# Shaping an antibody interface on a DUF1801 protein

A lone tryptophan sits on a helix among the acidic and nonpolar residues of this site on a DUF1801 domain-containing protein from Gammaproteobacteria. The binder is an antibody Fv.

Target sequence: MQGKDLRDLLEAHPDAKHHLSDANDYLVSYRFDTGTEVAFDPRTVKKCSVFLAKKPPAGLYHPDDLVIYEDDDEPSSALRRVSTKLASTRPLYRVRLKDPDLAKELLDWARLA

Starting design: VH: QVQLQESGPGLVKPSETLSLTCTVSGFTVSDNDWHWVRQAPGKGLEWLGVIYDTGTTNYNTPFTSRLTISVDTSKNQFSLKLSSVTAADTAVYYCARQYVSTLDHWGQGTLVTVSS VL: EIVLTQSPDFQSVTPKEKVTITCRASQSVERFLHWYQQKPDQSPKLLIKHASTLMSGIPSRFSGSGSGTDFTLTINSLEAEDAATYYCQQSYAEQVTFGQGTKLEIK

Here is the predicted structure of the unmutated complex.
């Protein structure tokens, strides 16, 4: 799925609001009513990825689509501009998404995590 | 239309390798995730493992030394090999497709009997 | 390993009555618990995903509830065709597990 599809899911989500964007839309962040933040590149053409503060349940990702950022890793310079929460979290997780149904389940989970 | 069909020998001798094939139609095998699940006579369902669209596998812990799941993209099939079988491996074997954390399509199952 | 324990193991039930089957997980699986129906000599069929989402084509007399460790499958007004074994399954951990099954028979 594309980054614009993930943006459309979050814009339609009753409990999510756009939070921040960087100057060139390199990353955008959304905040749920629970305070959870997620971030992604809305320009991604294929298999967009979402940054998450917690490891999702195994059934919501493929092993090859999970990236874990440890203490010394820097995932994106733009992340701090759109989410200080995510940028300061370690381990930090990024999940590549291949379809909207998986993305919807992952976002609903992330809201409550 | 997704259809899954298990095939292979119905009888396997102890200590030999059980080998099954799942033939898939309606989906491309290399674009989906595939499970094997078995059921001993009169018993419950036992998960064996999964092969993802990338070829990565994850096996149920007791089977890690005996189990191989693989894909043949040219035949649109995936397969199961279970080595060193005993009577405890007698079961109906099912192949299944994973979609968003669930097993939404199942084959009809094939009985494999391990007997001398 | 997450162990799923179903109750009861077996139940003989009268048509049109309400049936409740429970599944308890040894640790939280959040909402990542699913229910399957297996009729005699058939493969399992997915009924309910993610604790409470009814699959397309499944009769509305089936419902699911729960989260965390305690889950319930309910059949409101049982039909004769519902005689089957029912399994819960979790997808929260990397090791997939099933409950031991609950067999329903019709009187």
């Amino acid at each position: 799925m594309q980054g614009k599809d993930l943006r459309d899911l979050l814009e339609a989500h009753p409990d999510a609001k756009h939070h921040l964007s960087d100057a060139n839309d390199y990353l955008v962040s959304y905040r749920f009513d629970t305070g959870t933040e997620v971030a992604f590149d809305p320009r991604t053409v294929k298999k967009c990825s979402v940054f998450l503060a917690k490891k999702p349940p195994a059934g919501l990702y493929h092993p090859d689509d999970l990236v874990i950022y440890e203490d010394d890793d820097e995932p994106s310079s733009a992340l701090r501009r759109v989410s200080t929460k995510l940028a300061s979290t370690r381990p930090l997780y990024r999940v590549r998404l291949k379809d909207p149904d998986l993305a919807k389940e992952l976002l609903d989970w992330a809201r409550l995590a | 239309q997704v259809q899954l069909q298990e095939s292979g020998p119905g009888l396997v001798k102890p200590s030999e390798t059980l080998s099954l094939t799942c033939t898939v139609s309606g989906f491309t095998v290399s674009d989906n995730d595939w499970h094997w699940v078995r059921q001993a006579p009169g018993k419950g369902l036992e998960w064996l493992g999964v092969i993802y669209d990338t070829g990565t596998t994850n096996y149920n812990t007791p089977f890690t030394s005996r189990l191989t799941i693989s894909v043949d993209t040219s035949k649109n099939q995936f397969s199961l090999k279970l080595s060193s079988v005993t009577a405890a491996d007698t079961a109906v074997y099912y192949c299944a497709r994973q979609y968003v954390s669930t097993l939404d399509h199942w084959g009809q199952g094939t009985l494999v009997t391990v007997s001398s | 390993e997450i162990v799923l324990t179903q109750s009861p193991d077996f139940q003989s039930v009268t048509p049109k009555e309400k049936v409740t089957i429970t599944c308890r997980a040894s640790q939280s699986v959040e909402r990542f618990l699913h229910w399957y129906q297996q009729k005699p000599d058939q493969s399992p069929k997915l009924l309910i995903k993610h604790a409470s989402t009814l699959m397309s084509g499944i009769p509305s007399r089936f419902s699911g509830s729960g989260s965390g460790t305690d889950f319930t499958l309910t059949i409101n007004s049982l039909e004769a065709e519902d005689a089957a074994t029912y399994y819960c399954q979790q997808s929260y951990a990397e090791q997939v597990t099933f409950g031991q099954g609950t067999k329903l028979e019709i009187k």

All structures and effects here are computed rather than measured, with each outcome resting on a model's assessment of the predicted interface. Residues are numbered sequentially along each chain, not by an antibody scheme. Each round tests a substitution in the working design, the best so far, and keeps it only if it ranks higher.

## Light-chain Arg31Tyr

What does Arg31Tyr do in CDR-L1?

Predicted binding stays about the same. Arginine forms a salt bridge with target Glu105 and hydrogen-bonds to its backbone. Tyrosine instead lies against target Trp109 and bonds to that backbone, while light-chain Lys49 takes over the salt bridge. Gains and losses appear to cancel.

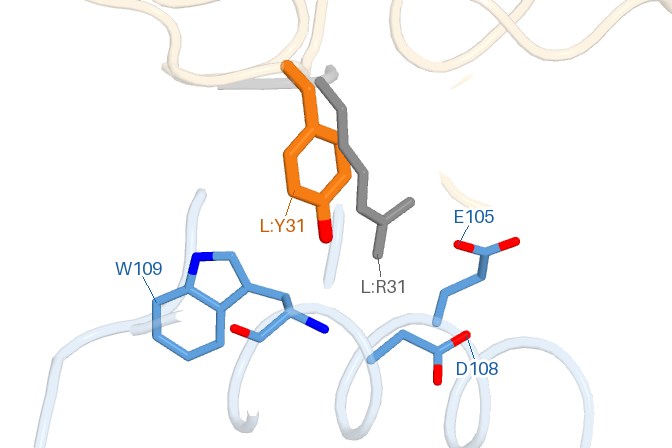
Light-chain Arg31Tyr, with the old side chain gray, the new one orange, and target Glu105, Asp108 and Trp109 blue. These views use one predicted model apiece and draw its polar contacts as dashes; only those that persist from model to model count as bonds in the text.

## Light-chain Phe32Met

How does Phe32Met, next door in CDR-L1, fare?

It gives a better predicted binder and is kept. Both side chains touch target Pro57 and Leu60, but methionine trades target Trp109 for Gly59, perhaps because a flexible chain fits this surface more closely. Target Glu105 also changes partners, losing light-chain Arg31 and gaining light-chain Lys49 and heavy-chain Ser101.

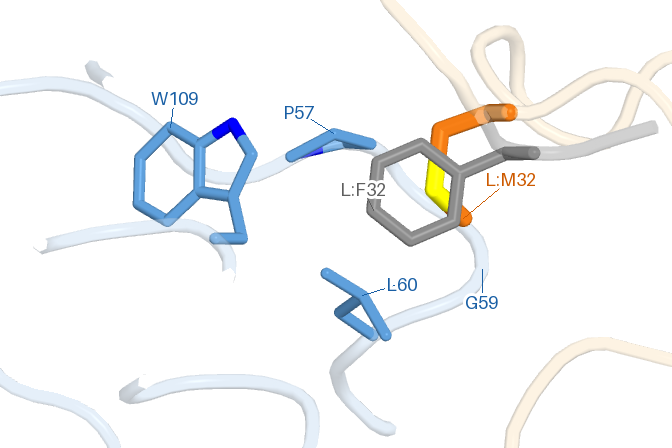
Light-chain Phe32Met beside target Pro57, Gly59, Leu60 and Trp109.

## Light-chain Met32Val

What follows from Met32Val at the same position?

The modelled interaction gets much weaker. Valine retains target Pro57 but loses Gly59 and Leu60, and heavy-chain Ser101 loses its hydrogen bond to target Glu105. Being nonpolar seems insufficient without the reach of methionine or phenylalanine.

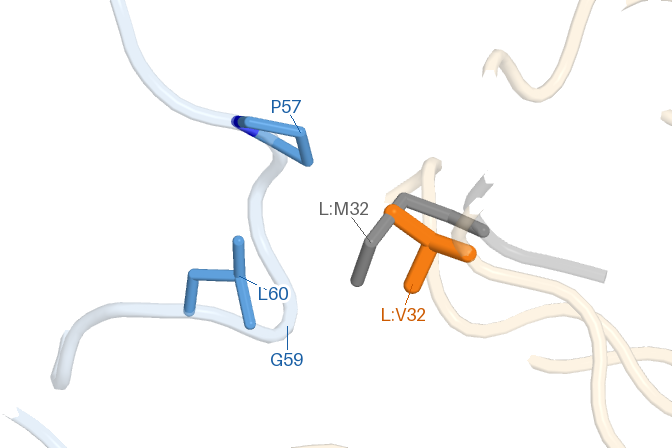
Light-chain Met32Val with target Pro57, Gly59 and Leu60.

## Heavy-chain Ser101Arg

How does the complex respond to Ser101Arg in CDR-H3?

The substitution is predicted to destabilize it severely. Serine hydrogen-bonds to target Glu105, whereas the arginine variant cannot be placed reliably. Arginine might seem suited to an acidic neighbourhood, and excess bulk is only a tentative explanation for the loss.

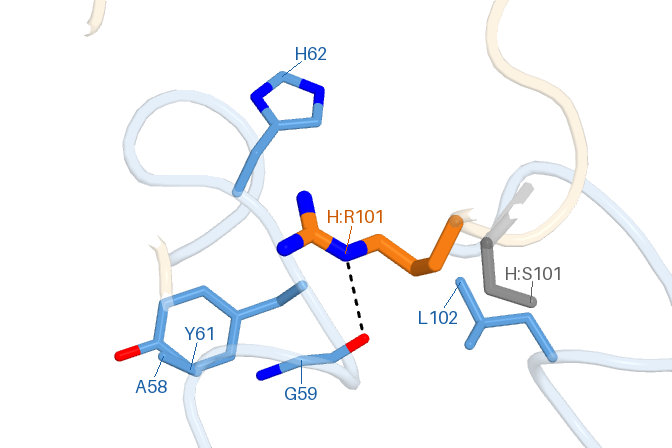
Heavy-chain Ser101Arg, with the old binder overlaid on the new pose, near target Ala58, Gly59, Tyr61, His62 and Leu102.

## Heavy-chain Val100Ile

What comes of enlarging a CDR-H3 side chain through Val100Ile?

The design ranks about level. Like valine, isoleucine rests against target Asp101, Leu102 and Glu105, so the extra carbon finds no new partner. Nearby, heavy-chain Ser101 exchanges its bond to target Glu105 for contact with Gly59.

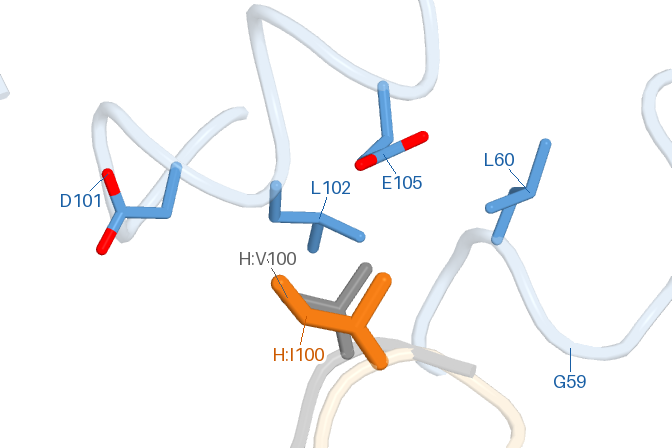
Heavy-chain Val100Ile facing target Asp101, Leu102 and Glu105.

## Heavy-chain Thr56Asn

Where does Thr56Asn, a polar exchange in CDR-H2, leave the design?

It becomes a poorer predicted binder. Threonine and asparagine both hydrogen-bond to target Asp64, so the contacts do not explain the decline.

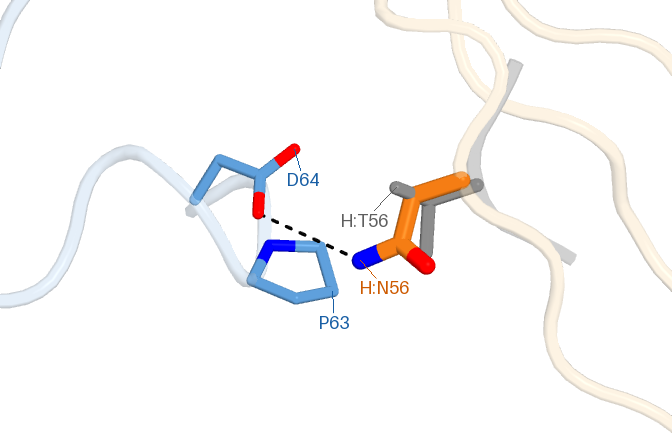
Heavy-chain Thr56Asn near target Pro63 and Asp64.

## Light-chain Arg31Tyr beside Met32

What does Arg31Tyr do with methionine as its CDR-L1 neighbour?

It is predicted to strengthen binding and joins the working design. Arginine now only grazes target Leu112, while tyrosine again packs against target Trp109 and bonds to its backbone. Light-chain Met32 loses contact with target Gly59.

The likely difference from the first round is that arginine has already lost its salt bridge, making it cheap to replace. A neutral substitution can deserve another test once its surroundings change.

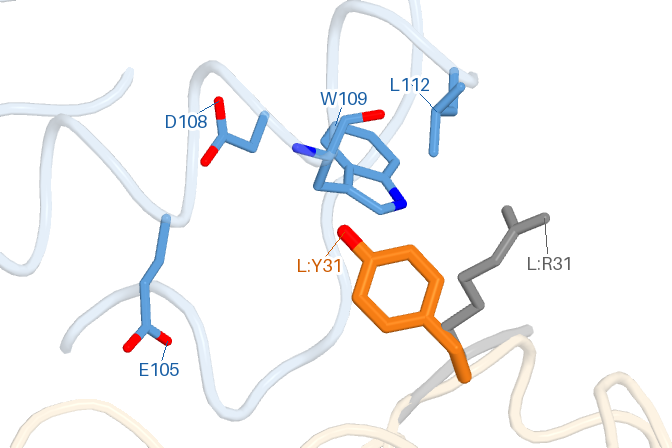
Light-chain Arg31Tyr with target Glu105, Asp108, Trp109 and Leu112.

## Heavy-chain Gln98Tyr

What is the effect of Gln98Tyr in CDR-H3?

The modelled interaction hardly changes. Either residue only skims target Gly59. Heavy-chain Tyr99 gains contact with target Asp99, but target Glu105 loses polar links to both antibody chains, which may offset that gain.

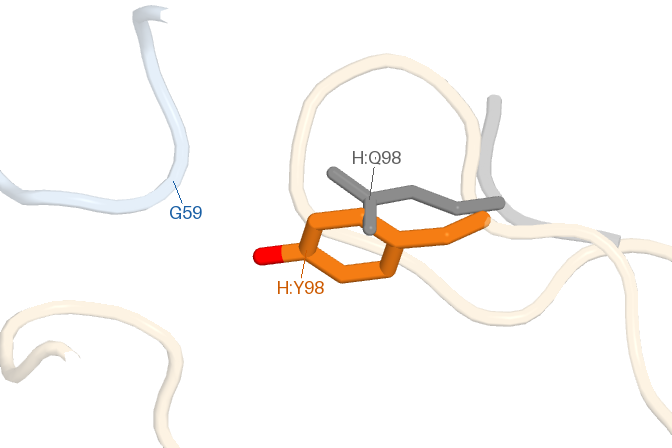
Heavy-chain Gln98Tyr beside target Gly59.

## Heavy-chain Ser101Asn

How does Ser101Asn, placing an uncharged amide in CDR-H3, compare?

It ranks far lower. Serine's hydrogen bond to target Glu105 gives way to an arrangement too uncertain to interpret. Since asparagine and arginine both fare badly, this position may need serine's small size or its particular hydroxyl geometry.

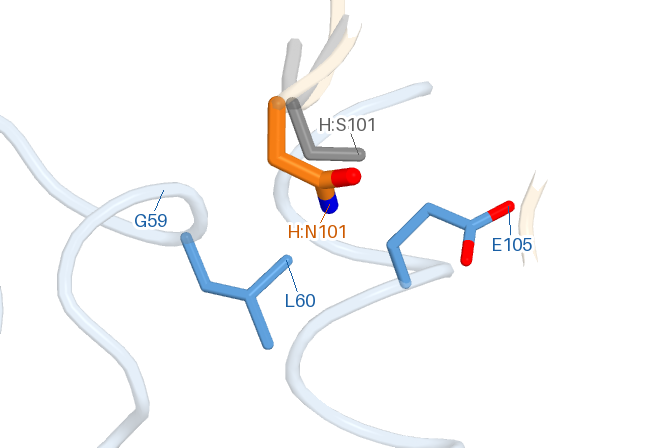
Heavy-chain Ser101Asn near target Gly59, Leu60 and Glu105.

## Light-chain Ser91Gln

What happens with Ser91Gln in CDR-L3?

Predicted binding holds steady. Glutamine adds packing against target Gly59 and preserves the backbone-to-backbone hydrogen bond with it. That bond uses no side-chain atoms, which may explain the tolerance.

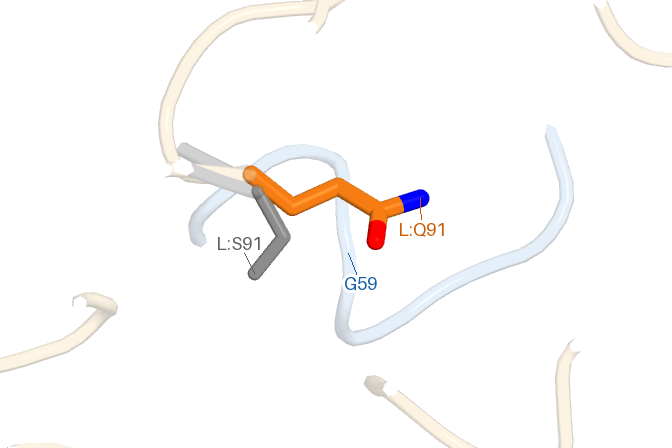
Light-chain Ser91Gln next to target Gly59.

## Heavy-chain Tyr52Phe

Does removing a CDR-H2 hydroxyl through Tyr52Phe matter?

The ranking is essentially unchanged. Both rings lie against target His62 and Pro63, suggesting that the aromatic surface does the work.

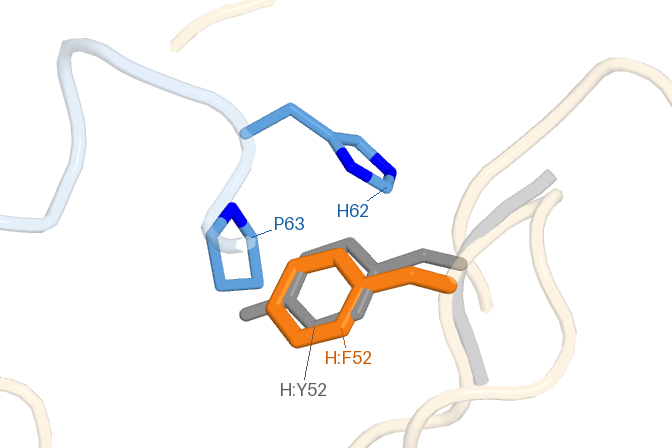
Heavy-chain Tyr52Phe with target His62 and Pro63.

## Light-chain Tyr31Asp

How does Tyr31Asp in CDR-L1 affect the interface?

It is predicted to weaken binding sharply. Tyrosine's packing and hydrogen bond with target Trp109 disappear, and aspartate finds no lasting partner. Its negative charge may also be unwelcome near target Glu105 and Asp108.

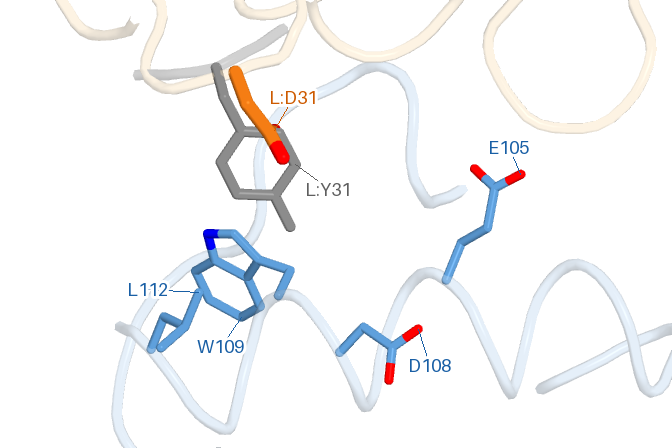
Light-chain Tyr31Asp near target Glu105, Asp108, Trp109 and Leu112.

## Heavy-chain Tyr99Asn

What results from Tyr99Asn in CDR-H3?

The complex is predicted to be about as stable as before. Tyrosine packs against and hydrogen-bonds to target Asp101, while asparagine makes no consistent contact. New contacts may compensate: heavy-chain Asp31 forms a backbone hydrogen bond to target Lys98, and heavy-chain Ser101 meets target Gly59.

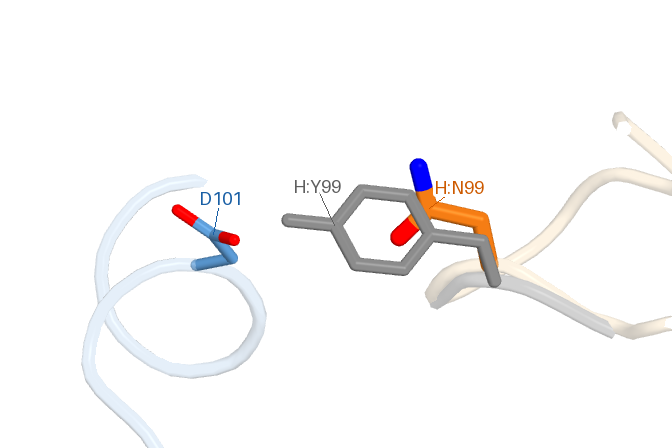
Heavy-chain Tyr99Asn beside target Asp101.

## Heavy-chain Val100Pro

How does CDR-H3 take Val100Pro?

The modelled interaction gets stronger, and proline is carried forward. It keeps valine's contacts with target Asp101, Leu102 and Glu105. Heavy-chain Tyr99 gains packing and a hydrogen bond with target Asp99, although light-chain His50 loses its bond to target Glu105. Proline restricts the backbone more than valine or isoleucine does, so it may hold the loop in a favorable shape.

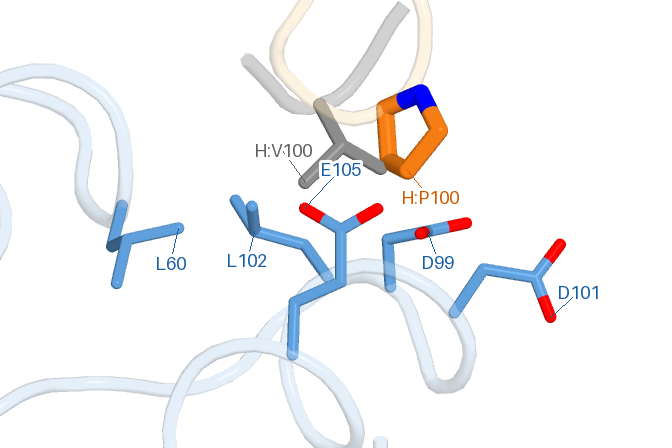
Heavy-chain Val100Pro with target Leu60, Asp99, Asp101, Leu102 and Glu105.

## Heavy-chain Asp33Asn

What changes when Asp33Asn removes a charge from CDR-H1?

Predicted binding is much the same. Aspartate packs against and hydrogen-bonds to target His62, whereas asparagine merely brushes it. That interaction apparently contributes little overall.

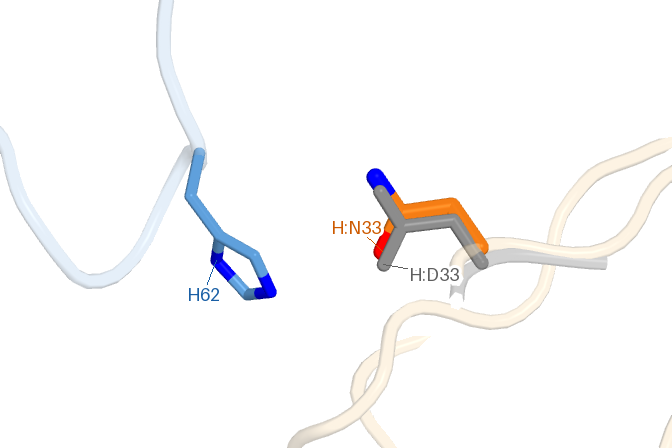
Heavy-chain Asp33Asn next to target His62.

## Light-chain Glu94Asp

How does the shorter acid of Glu94Asp perform in CDR-L3?

The variant ranks alongside the working design. Glutamate's packing against target Ala58 dwindles to a glancing touch, suggesting that this contact is dispensable.

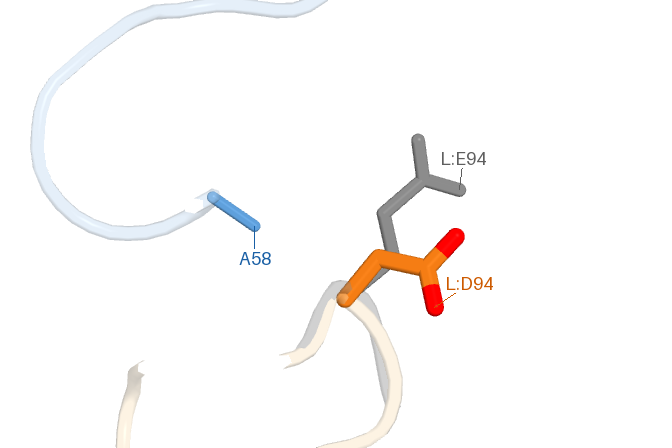
Light-chain Glu94Asp beside target Ala58.

## Heavy-chain Asp33Glu

What does the longer acid of Asp33Glu bring to CDR-H1?

It gives a comparable predicted binder. Glutamate reproduces aspartate's hydrogen bond and packing with target His62. Taken with the asparagine result, this suggests that neither exact length nor charge is critical here.

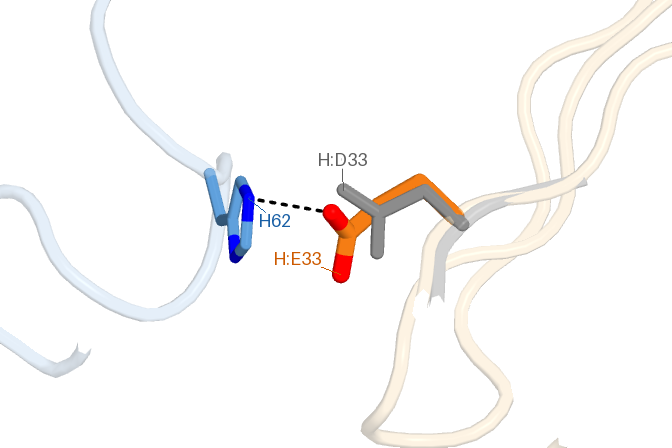
Heavy-chain Asp33Glu with target His62.

## Light-chain Arg31Tyr + Phe32Met + heavy-chain Val100Pro

The best design combines these substitutions. It ranks far higher than the starting design, and its interface is predicted with confidence.

Final design: VH: QVQLQESGPGLVKPSETLSLTCTVSGFTVSDNDWHWVRQAPGKGLEWLGVIYDTGTTNYNTPFTSRLTISVDTSKNQFSLKLSSVTAADTAVYYCARQYPSTLDHWGQGTLVTVSS VL: EIVLTQSPDFQSVTPKEKVTITCRASQSVEYMLHWYQQKPDQSPKLLIKHASTLMSGIPSRFSGSGSGTDFTLTINSLEAEDAATYYCQQSYAEQVTFGQGTKLEIK

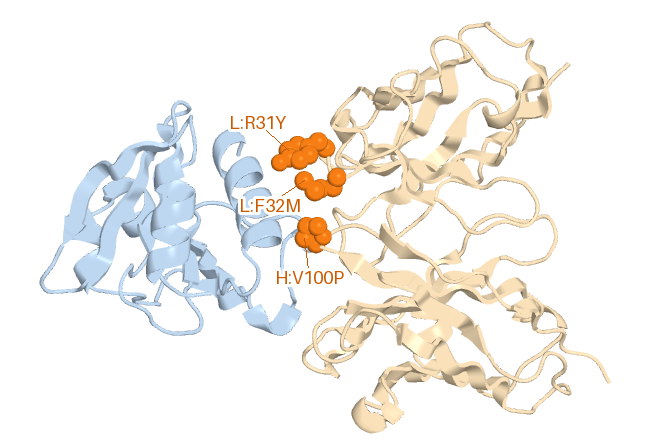
The whole final complex, with the target pale blue, the binder pale orange and the side chains that differ from the start as orange spheres.

## What this target wants from a binder

In the light chain, the predictions favor a long, flexible, nonpolar side chain at position 32 against target Pro57 and Leu60. With methionine there, they favor tyrosine at position 31 against target Trp109. In the heavy chain, they favor proline at position 100 against the target helix bearing Asp101, Leu102 and Glu105, followed by a small serine that hydrogen-bonds to that glutamate.

Around this core, heavy-chain Thr56 is preferred over asparagine beside target Asp64, and either tyrosine or phenylalanine serves at heavy-chain position 52. The backbone of light-chain residues 91 and 92 bonds to target Gly59 and Ala58. Modelled salt bridges join light-chain Lys49 to target Glu105 and heavy-chain Asp53 to target Lys98, though neither antibody residue is tested by substitution.

Heavy-chain positions 33, 98 and 99 and light-chain positions 91 and 94 tolerate the alternatives tried. The predictions argue most strongly against short, branched valine at light-chain 32, acidic aspartate at light-chain 31, and the larger asparagine or arginine in place of heavy-chain Ser101.